Researcher: The target is a methylated-DNA-protein-cysteine methyltransferase related protein from an unclassified Pseudoxanthomonas.

Target sequence: MAQDLSTPESRAQAILSAIRAVPAGQVAGYGEIARRAGLPGRARLVAQVLRKYGAPDLPWYRILLSSGQIAFPEGSKGYREQSQRLRAEGVKVVKGKVIGQKAAPSVDEQIWGPG

Starting minibinder: QSILDMISKEEFYDGVIKYDKARDFLDFISKKYGITSPIIKRKIIRRFNRLARLYDGENAEDEDDN

Modeller: All structures and binding effects here are computed predictions, with no experimental measurement behind them.

Researcher: The first mutant changes the binder with R47->K and Y55->R. How does it compare?

Modeller: The calculation disfavors it. In the parent, both sit in helix 3: R47 rests against target I111 and W112, and Y55 against target Y30, R44, A47, L65 and A71. Charge may suit that largely nonpolar tyrosine site poorly, but the mutant has no reliable placement to inspect.

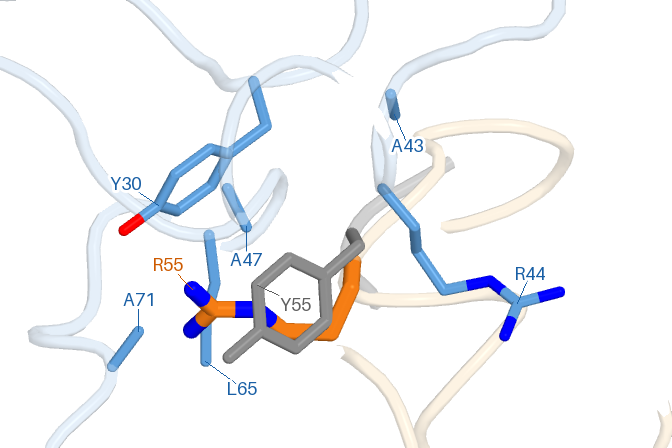
Y55->R overlaid on the parent's pose near target Y30, R44 and L65, with the old side chain gray, the new orange and the target blue. Each close-up shows one of several predicted models, with close polar atoms joined by dashes; some don't hold up in repeat predictions, and the text doesn't count them.

Researcher: What about E10->I, R47->L and E58->N?

Modeller: They are expected to hurt badly, and the binding position becomes uncertain. In the parent, helix 1 residue E10 touches target P73, while loop residue E58 has no stable partner. Each substitution removes a charge, but their effects cannot be separated.

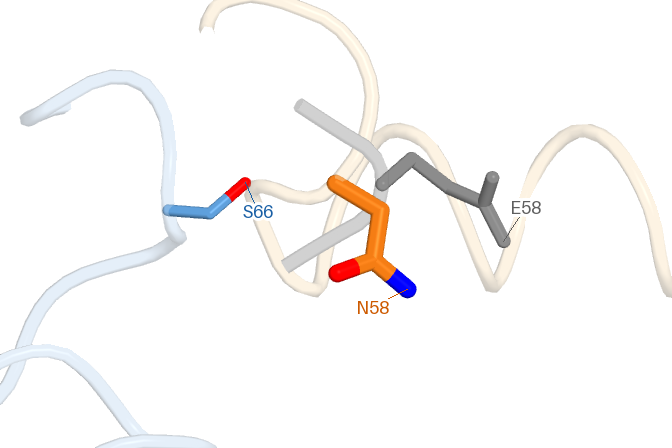
E58->N overlaid on the parent's pose near target S66.

Researcher: And L54->A with D56->E, in helix 3?

Modeller: This pair is favored and becomes the parent. Alanine gives up target V107 and I111 but keeps its contact with target L65 and its backbone hydrogen bonds to S66. Where D56 only grazed the target, E56 lies against target G41 and A43 and hydrogen-bonds to their backbone. Glutamate's extra carbon plausibly supplies the reach, though either substitution could contribute.

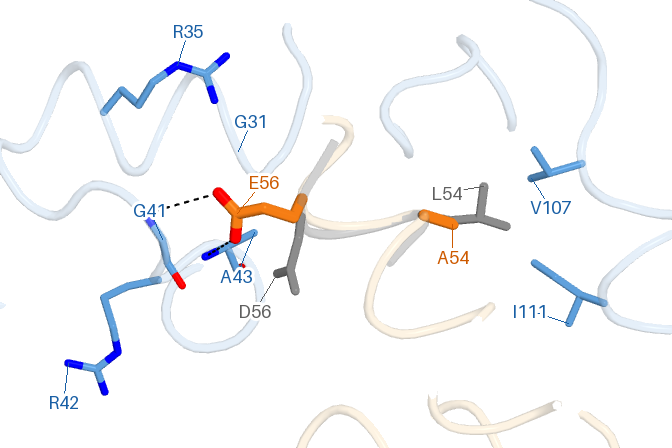
L54->A and D56->E with target G41, A43, V107 and I111.

Researcher: From that parent, what do A54->E and Y55->F do?

Modeller: The prediction is that they hurt, and the parent stays. E54 retains target L65 and S66, and F55 keeps the tyrosine's neighbors and its backbone bond to target G31. The contacts do not explain the loss.

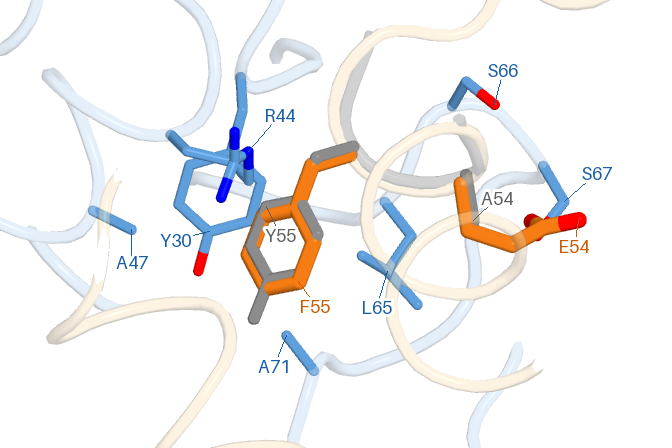
A54->E and Y55->F with target Y30, L65, S66 and A71.

Researcher: Suppose helix 1 takes V16->Q and I17->Q.

Modeller: That mutant is disfavored. Q16 adds a hydrogen bond to target R44, and Q17 one to target R51, but the isoleucine's contacts with target A47 and Q48 disappear. Binder K18 also comes close to the like-charged R51. Lost packing and repulsion may outweigh the new bonds.

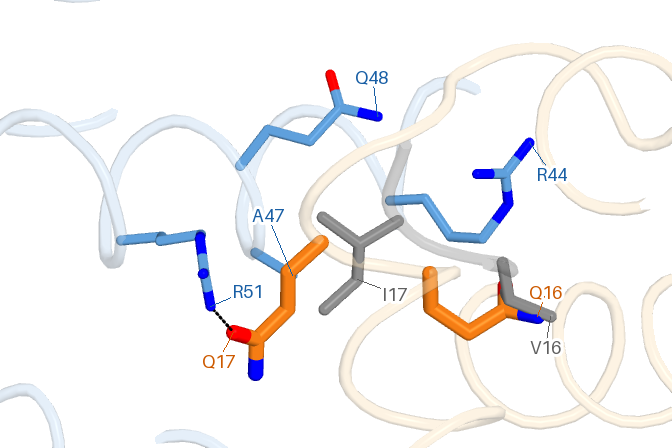
V16->Q and I17->Q with target R44, A47, Q48 and R51.

Researcher: How about I17->D with R47->Y?

Modeller: The calculation strongly disfavors them and finds no dependable pose. Short, charged aspartate is probably a poor replacement for isoleucine against target A47, Q48 and R51. The mutant also removes the arginine that hydrogen-bonds to the backbone of target I111 in the parent.

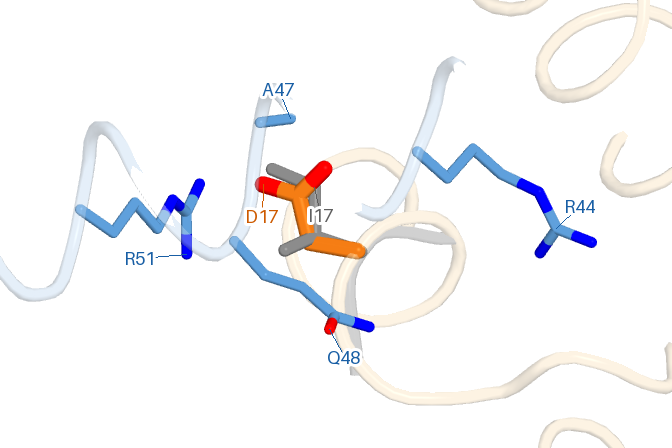
I17->D overlaid on the parent's pose near target A47, Q48 and R51.

Researcher: What happens with Y19->M, A54->P and E58->Q?

Modeller: They are expected to hurt severely, leaving the placement unresolved. In the parent, loop residue Y19 bonds to target R44 through its backbone, as A54 does to target S66. Proline lacks an amide hydrogen and could distort helix 3, although it is not tested alone.

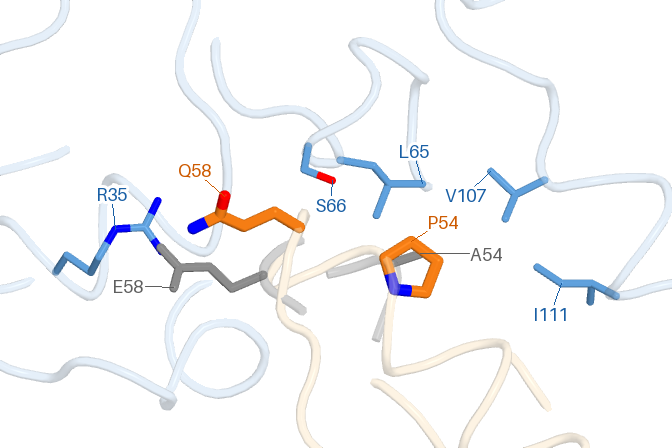
A54->P and E58->Q with target R35, L65 and S66.

Researcher: And Y13->V with D20->S?

Modeller: These are disfavored. Y13, in helix 1, spans target A71, F72, P73 and W112, whereas valine reaches only P73. In the loop, S20 preserves the backbone bond to target R44, so the missing ring is the likelier cause.

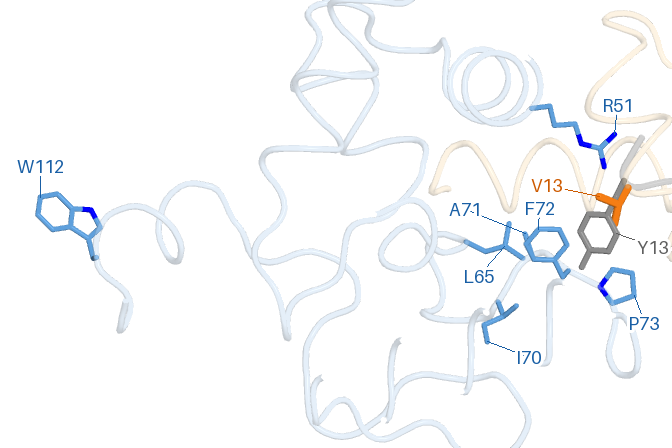
Y13->V with target A71, F72, P73 and W112.

Researcher: What does the calculation make of V16->Y and E63->D?

Modeller: It favors them, and both carry forward. Y16 keeps valine's interactions with target R44 and adds a hydrogen bond to that residue's backbone, presumably through its hydroxyl. Position 63, in a loop, has no lasting contact either way. Elsewhere, binder K9 gains a salt bridge to target D108, while binder A52 and Y55 leave R44. Tyrosine is the more plausible contributor.

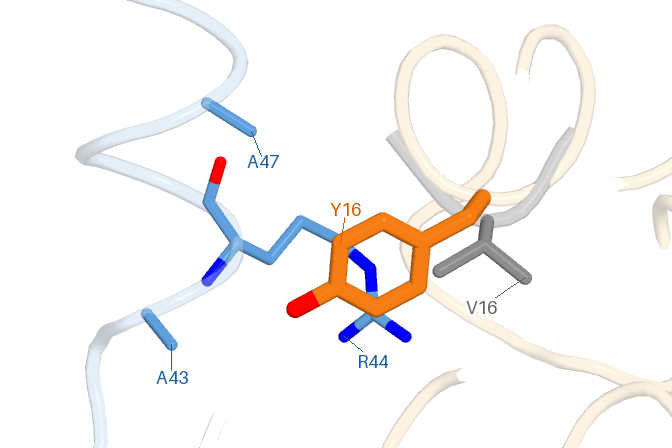
V16->Y with target A43, R44 and A47.

Researcher: Next is L51->I, E56->N and N59->D.

Modeller: Together they are expected to hurt. In helix 3, I51 loses the leucine's packing against target I111 and W112, and the shorter N56 keeps the bond to target A43's backbone but drops the one to G41. Loop residue D59 gains a salt bridge with target R35, apparently too little to compensate.

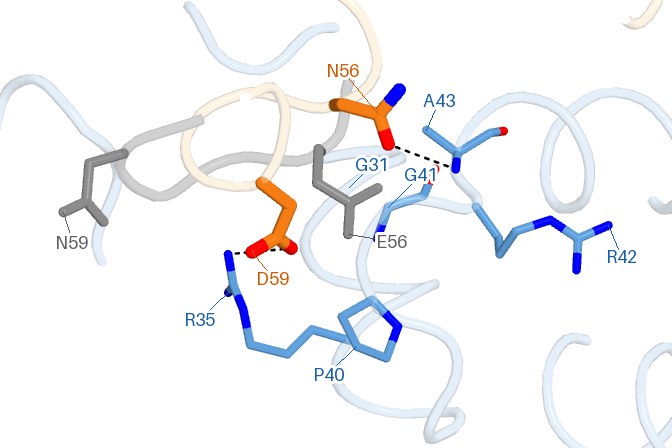
E56->N and N59->D with target R35, G41 and A43.

Researcher: What about D14->N and Y55->M?

Modeller: This pair is disfavored too. Neutral N14, in helix 1, turns a salt bridge with target R51 into an ordinary hydrogen bond. M55 keeps target Y30, L65 and A71 but loses A47, and binder R47 lets go of target I111. Both the charge and the ring may matter.

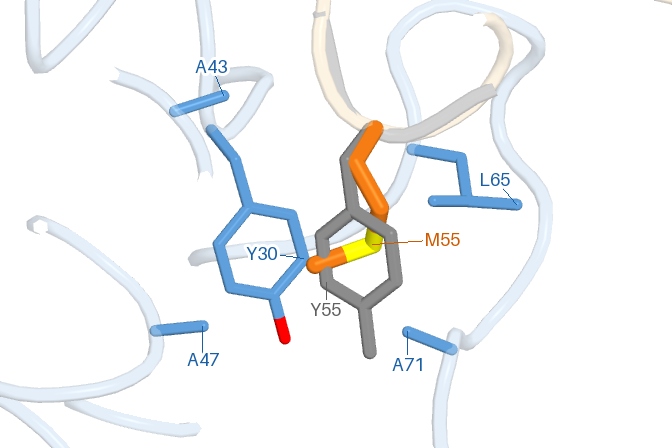
Y55->M with target Y30, A47, L65 and A71.

Researcher: How do K9->R, Y16->V and I17->T fare in helix 1?

Modeller: The calculation disfavors them by a wide margin. R9 lacks the lysine's salt bridges to target E74 and D108, and V16 cannot make tyrosine's bond to the backbone of target R44. T17 hydrogen-bonds to target R51 but no longer packs against it or Q48. As with glutamine, a polar bond seems a poor trade for isoleucine's packing.

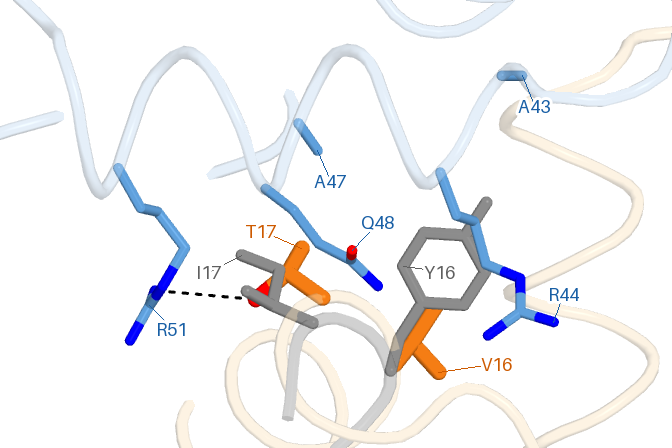
Y16->V and I17->T with target R44, A47, Q48 and R51.

Researcher: And L51->S, E56->V and E58->A?

Modeller: Expect them to hurt a great deal, with no clear binding position predicted. Serine offers little nonpolar surface for target I111 and W112, and valine's side chain cannot hydrogen-bond to target G41 or A43. Those are plausible costs, judging from the parent alone.

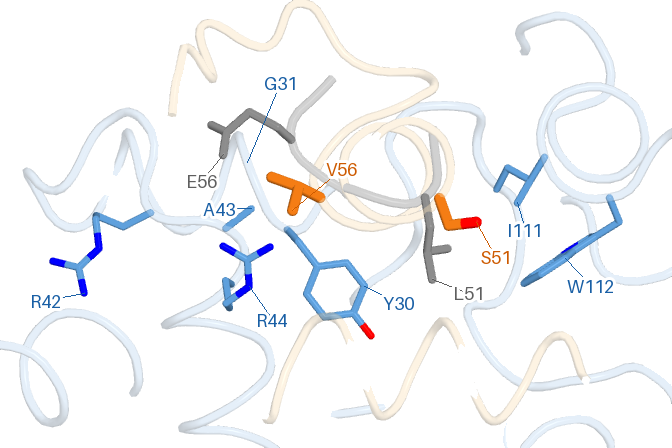
E56->V and L51->S overlaid on the parent's pose near target A43, I111 and W112.

Researcher: What is predicted for M6->R, K18->E and F28->Y?

Modeller: The mutant is favored and takes over as parent. K18, in helix 1, had no regular partner, but E18 forms a salt bridge with target R51, joining binder D14 there. Positions 6 and 28 make no sustained target contact, and binder K9 loses target P73, D108 and W112. Charge pairing is the visible explanation, though it is not isolated.

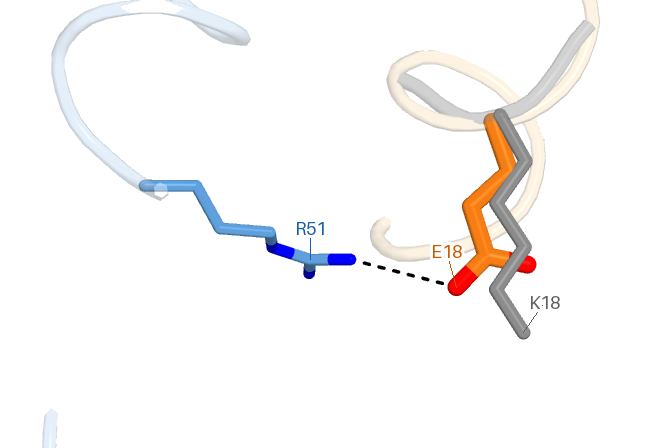
K18->E with target R51.

Researcher: Now D14->Q with E56->Y?

Modeller: These are heavily disfavored, and no trustworthy pose emerges. Glutamine removes a charge facing target R51, while tyrosine puts a bulky ring where glutamate meets the backbone of target G41 and A43. Either could be responsible.

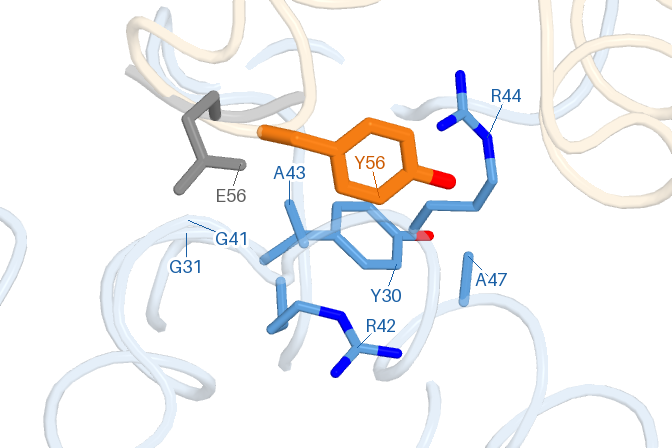
E56->Y overlaid on the parent's pose near target G41, R42 and A43.

Researcher: What about E18->Q and E56->A?

Modeller: A large penalty is expected from this pair. Q18 loses the salt bridge to target R51. A56 only brushes the target, without the bonds to target R35, G41 and A43, and the binder shifts position. That fits a role for both glutamates as anchors.

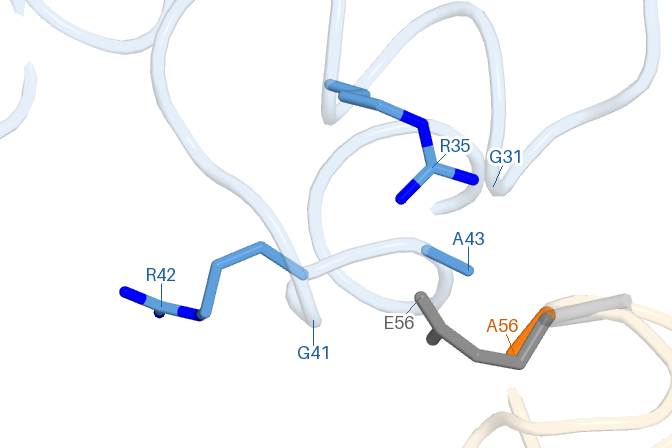
E56->A with target R35, G41 and A43.

Researcher: And Y13->V, Y19->R and E56->Q?

Modeller: The calculation is strongly against them and cannot place the binder reliably. Valine removes the ring from target A71, F72 and P73, and arginine adds positive charge near target R44. Glutamine keeps glutamate's length but lacks its charge, which may matter, though the other substitutions obscure that.

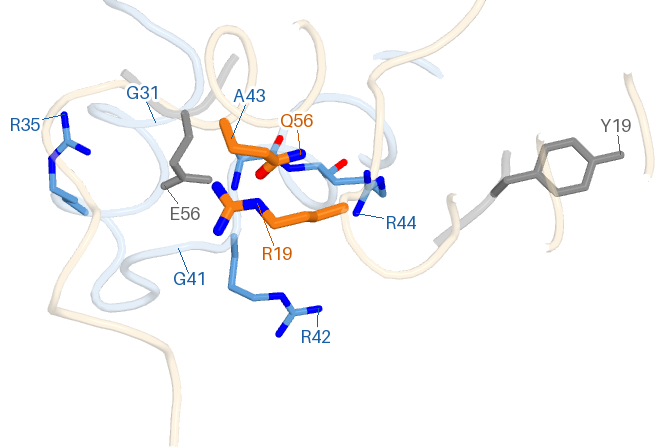
E56->Q and Y19->R overlaid on the parent's pose near target G41, A43 and R44.

Researcher: What do A22->S and D27->N do in helix 2?

Modeller: They are expected to hurt. Neither position holds a contact with the target before or after, and binder E10 even gains one with target P73. The interface offers no explanation.

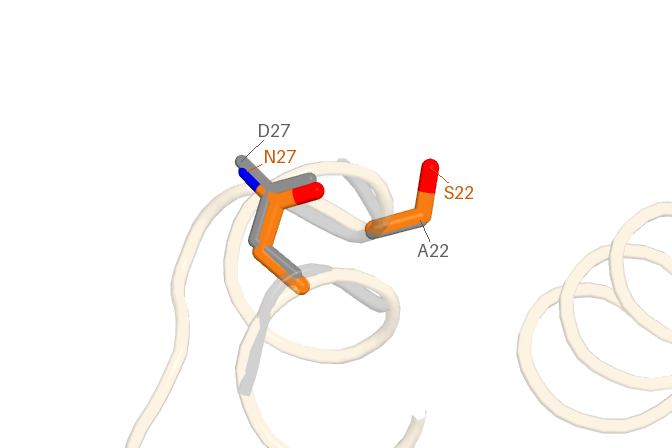
A22->S and D27->N, with the parent overlaid on the mutant's pose and no target residue close enough to draw.

Researcher: How about Y16->L with E58->V?

Modeller: That is strongly disfavored. Leucine still lies against target R44 but loses tyrosine's bond to its backbone. Position 58 stays out of steady contact, yet every mutant that changes it fares much worse, so tyrosine's loss may be only part of the cause.

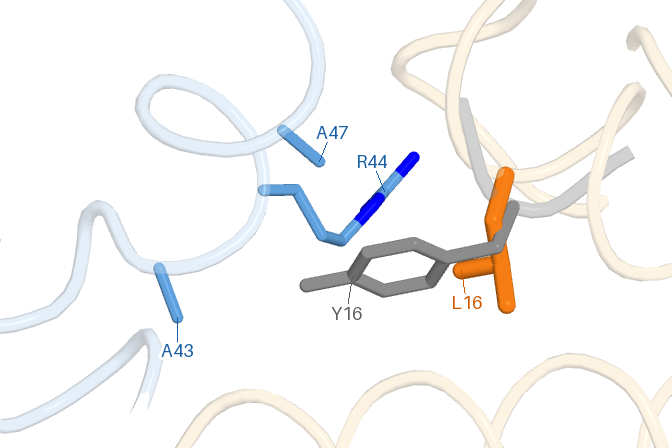
Y16->L with target A43, R44 and A47.

Researcher: Which design is best overall?

Modeller: The one carrying M6->R, V16->Y, K18->E, F28->Y, L54->A, D56->E and E63->D. The calculation favors it far above the start and models its interface with confidence.

Final minibinder: QSILDRISKEEFYDGYIEYDKARDFLDYISKKYGITSPIIKRKIIRRFNRLARAYEGENAEDDDDN

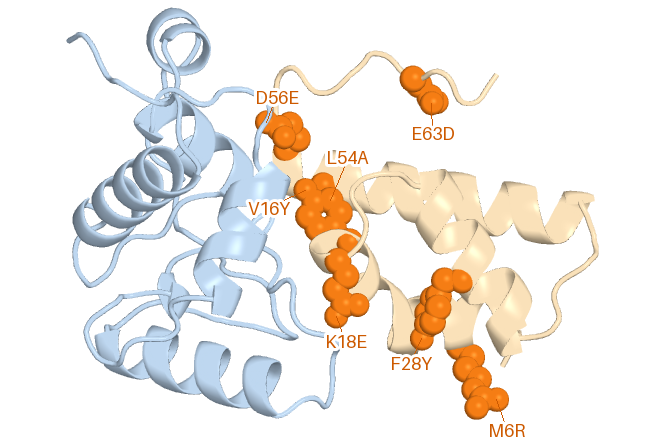
The final complex, with the target pale blue, the binder pale orange and side chains that differ from the start as orange spheres.

Researcher: So what does this target want from a binder?

Modeller: These substitutions come in groups, so each preference is an inference. In helix 1, the predictions favor aromatic Y13 against target A71 to P73, tyrosine at 16 to bond with target R44's backbone, and nonpolar I17 against target A47, Q48 and R51. Acidic D14 and E18 pair with that arginine, and nearby D20 bonds to target R44 and Q48.

In helix 3, they favor a small residue at 54 with its backbone bonded to target S66, tyrosine at 55 against target Y30, L65 and A71, and glutamate at 56 reaching the backbone of target G41 and A43.

They argue against neutralizing the acids facing target R51, making binder position 17 polar, shrinking 13 or 16, putting proline at 54, and replacing Y55 or E56. Binder R47, L51 and E58 also look safer left alone, even though they lie outside the main contacts.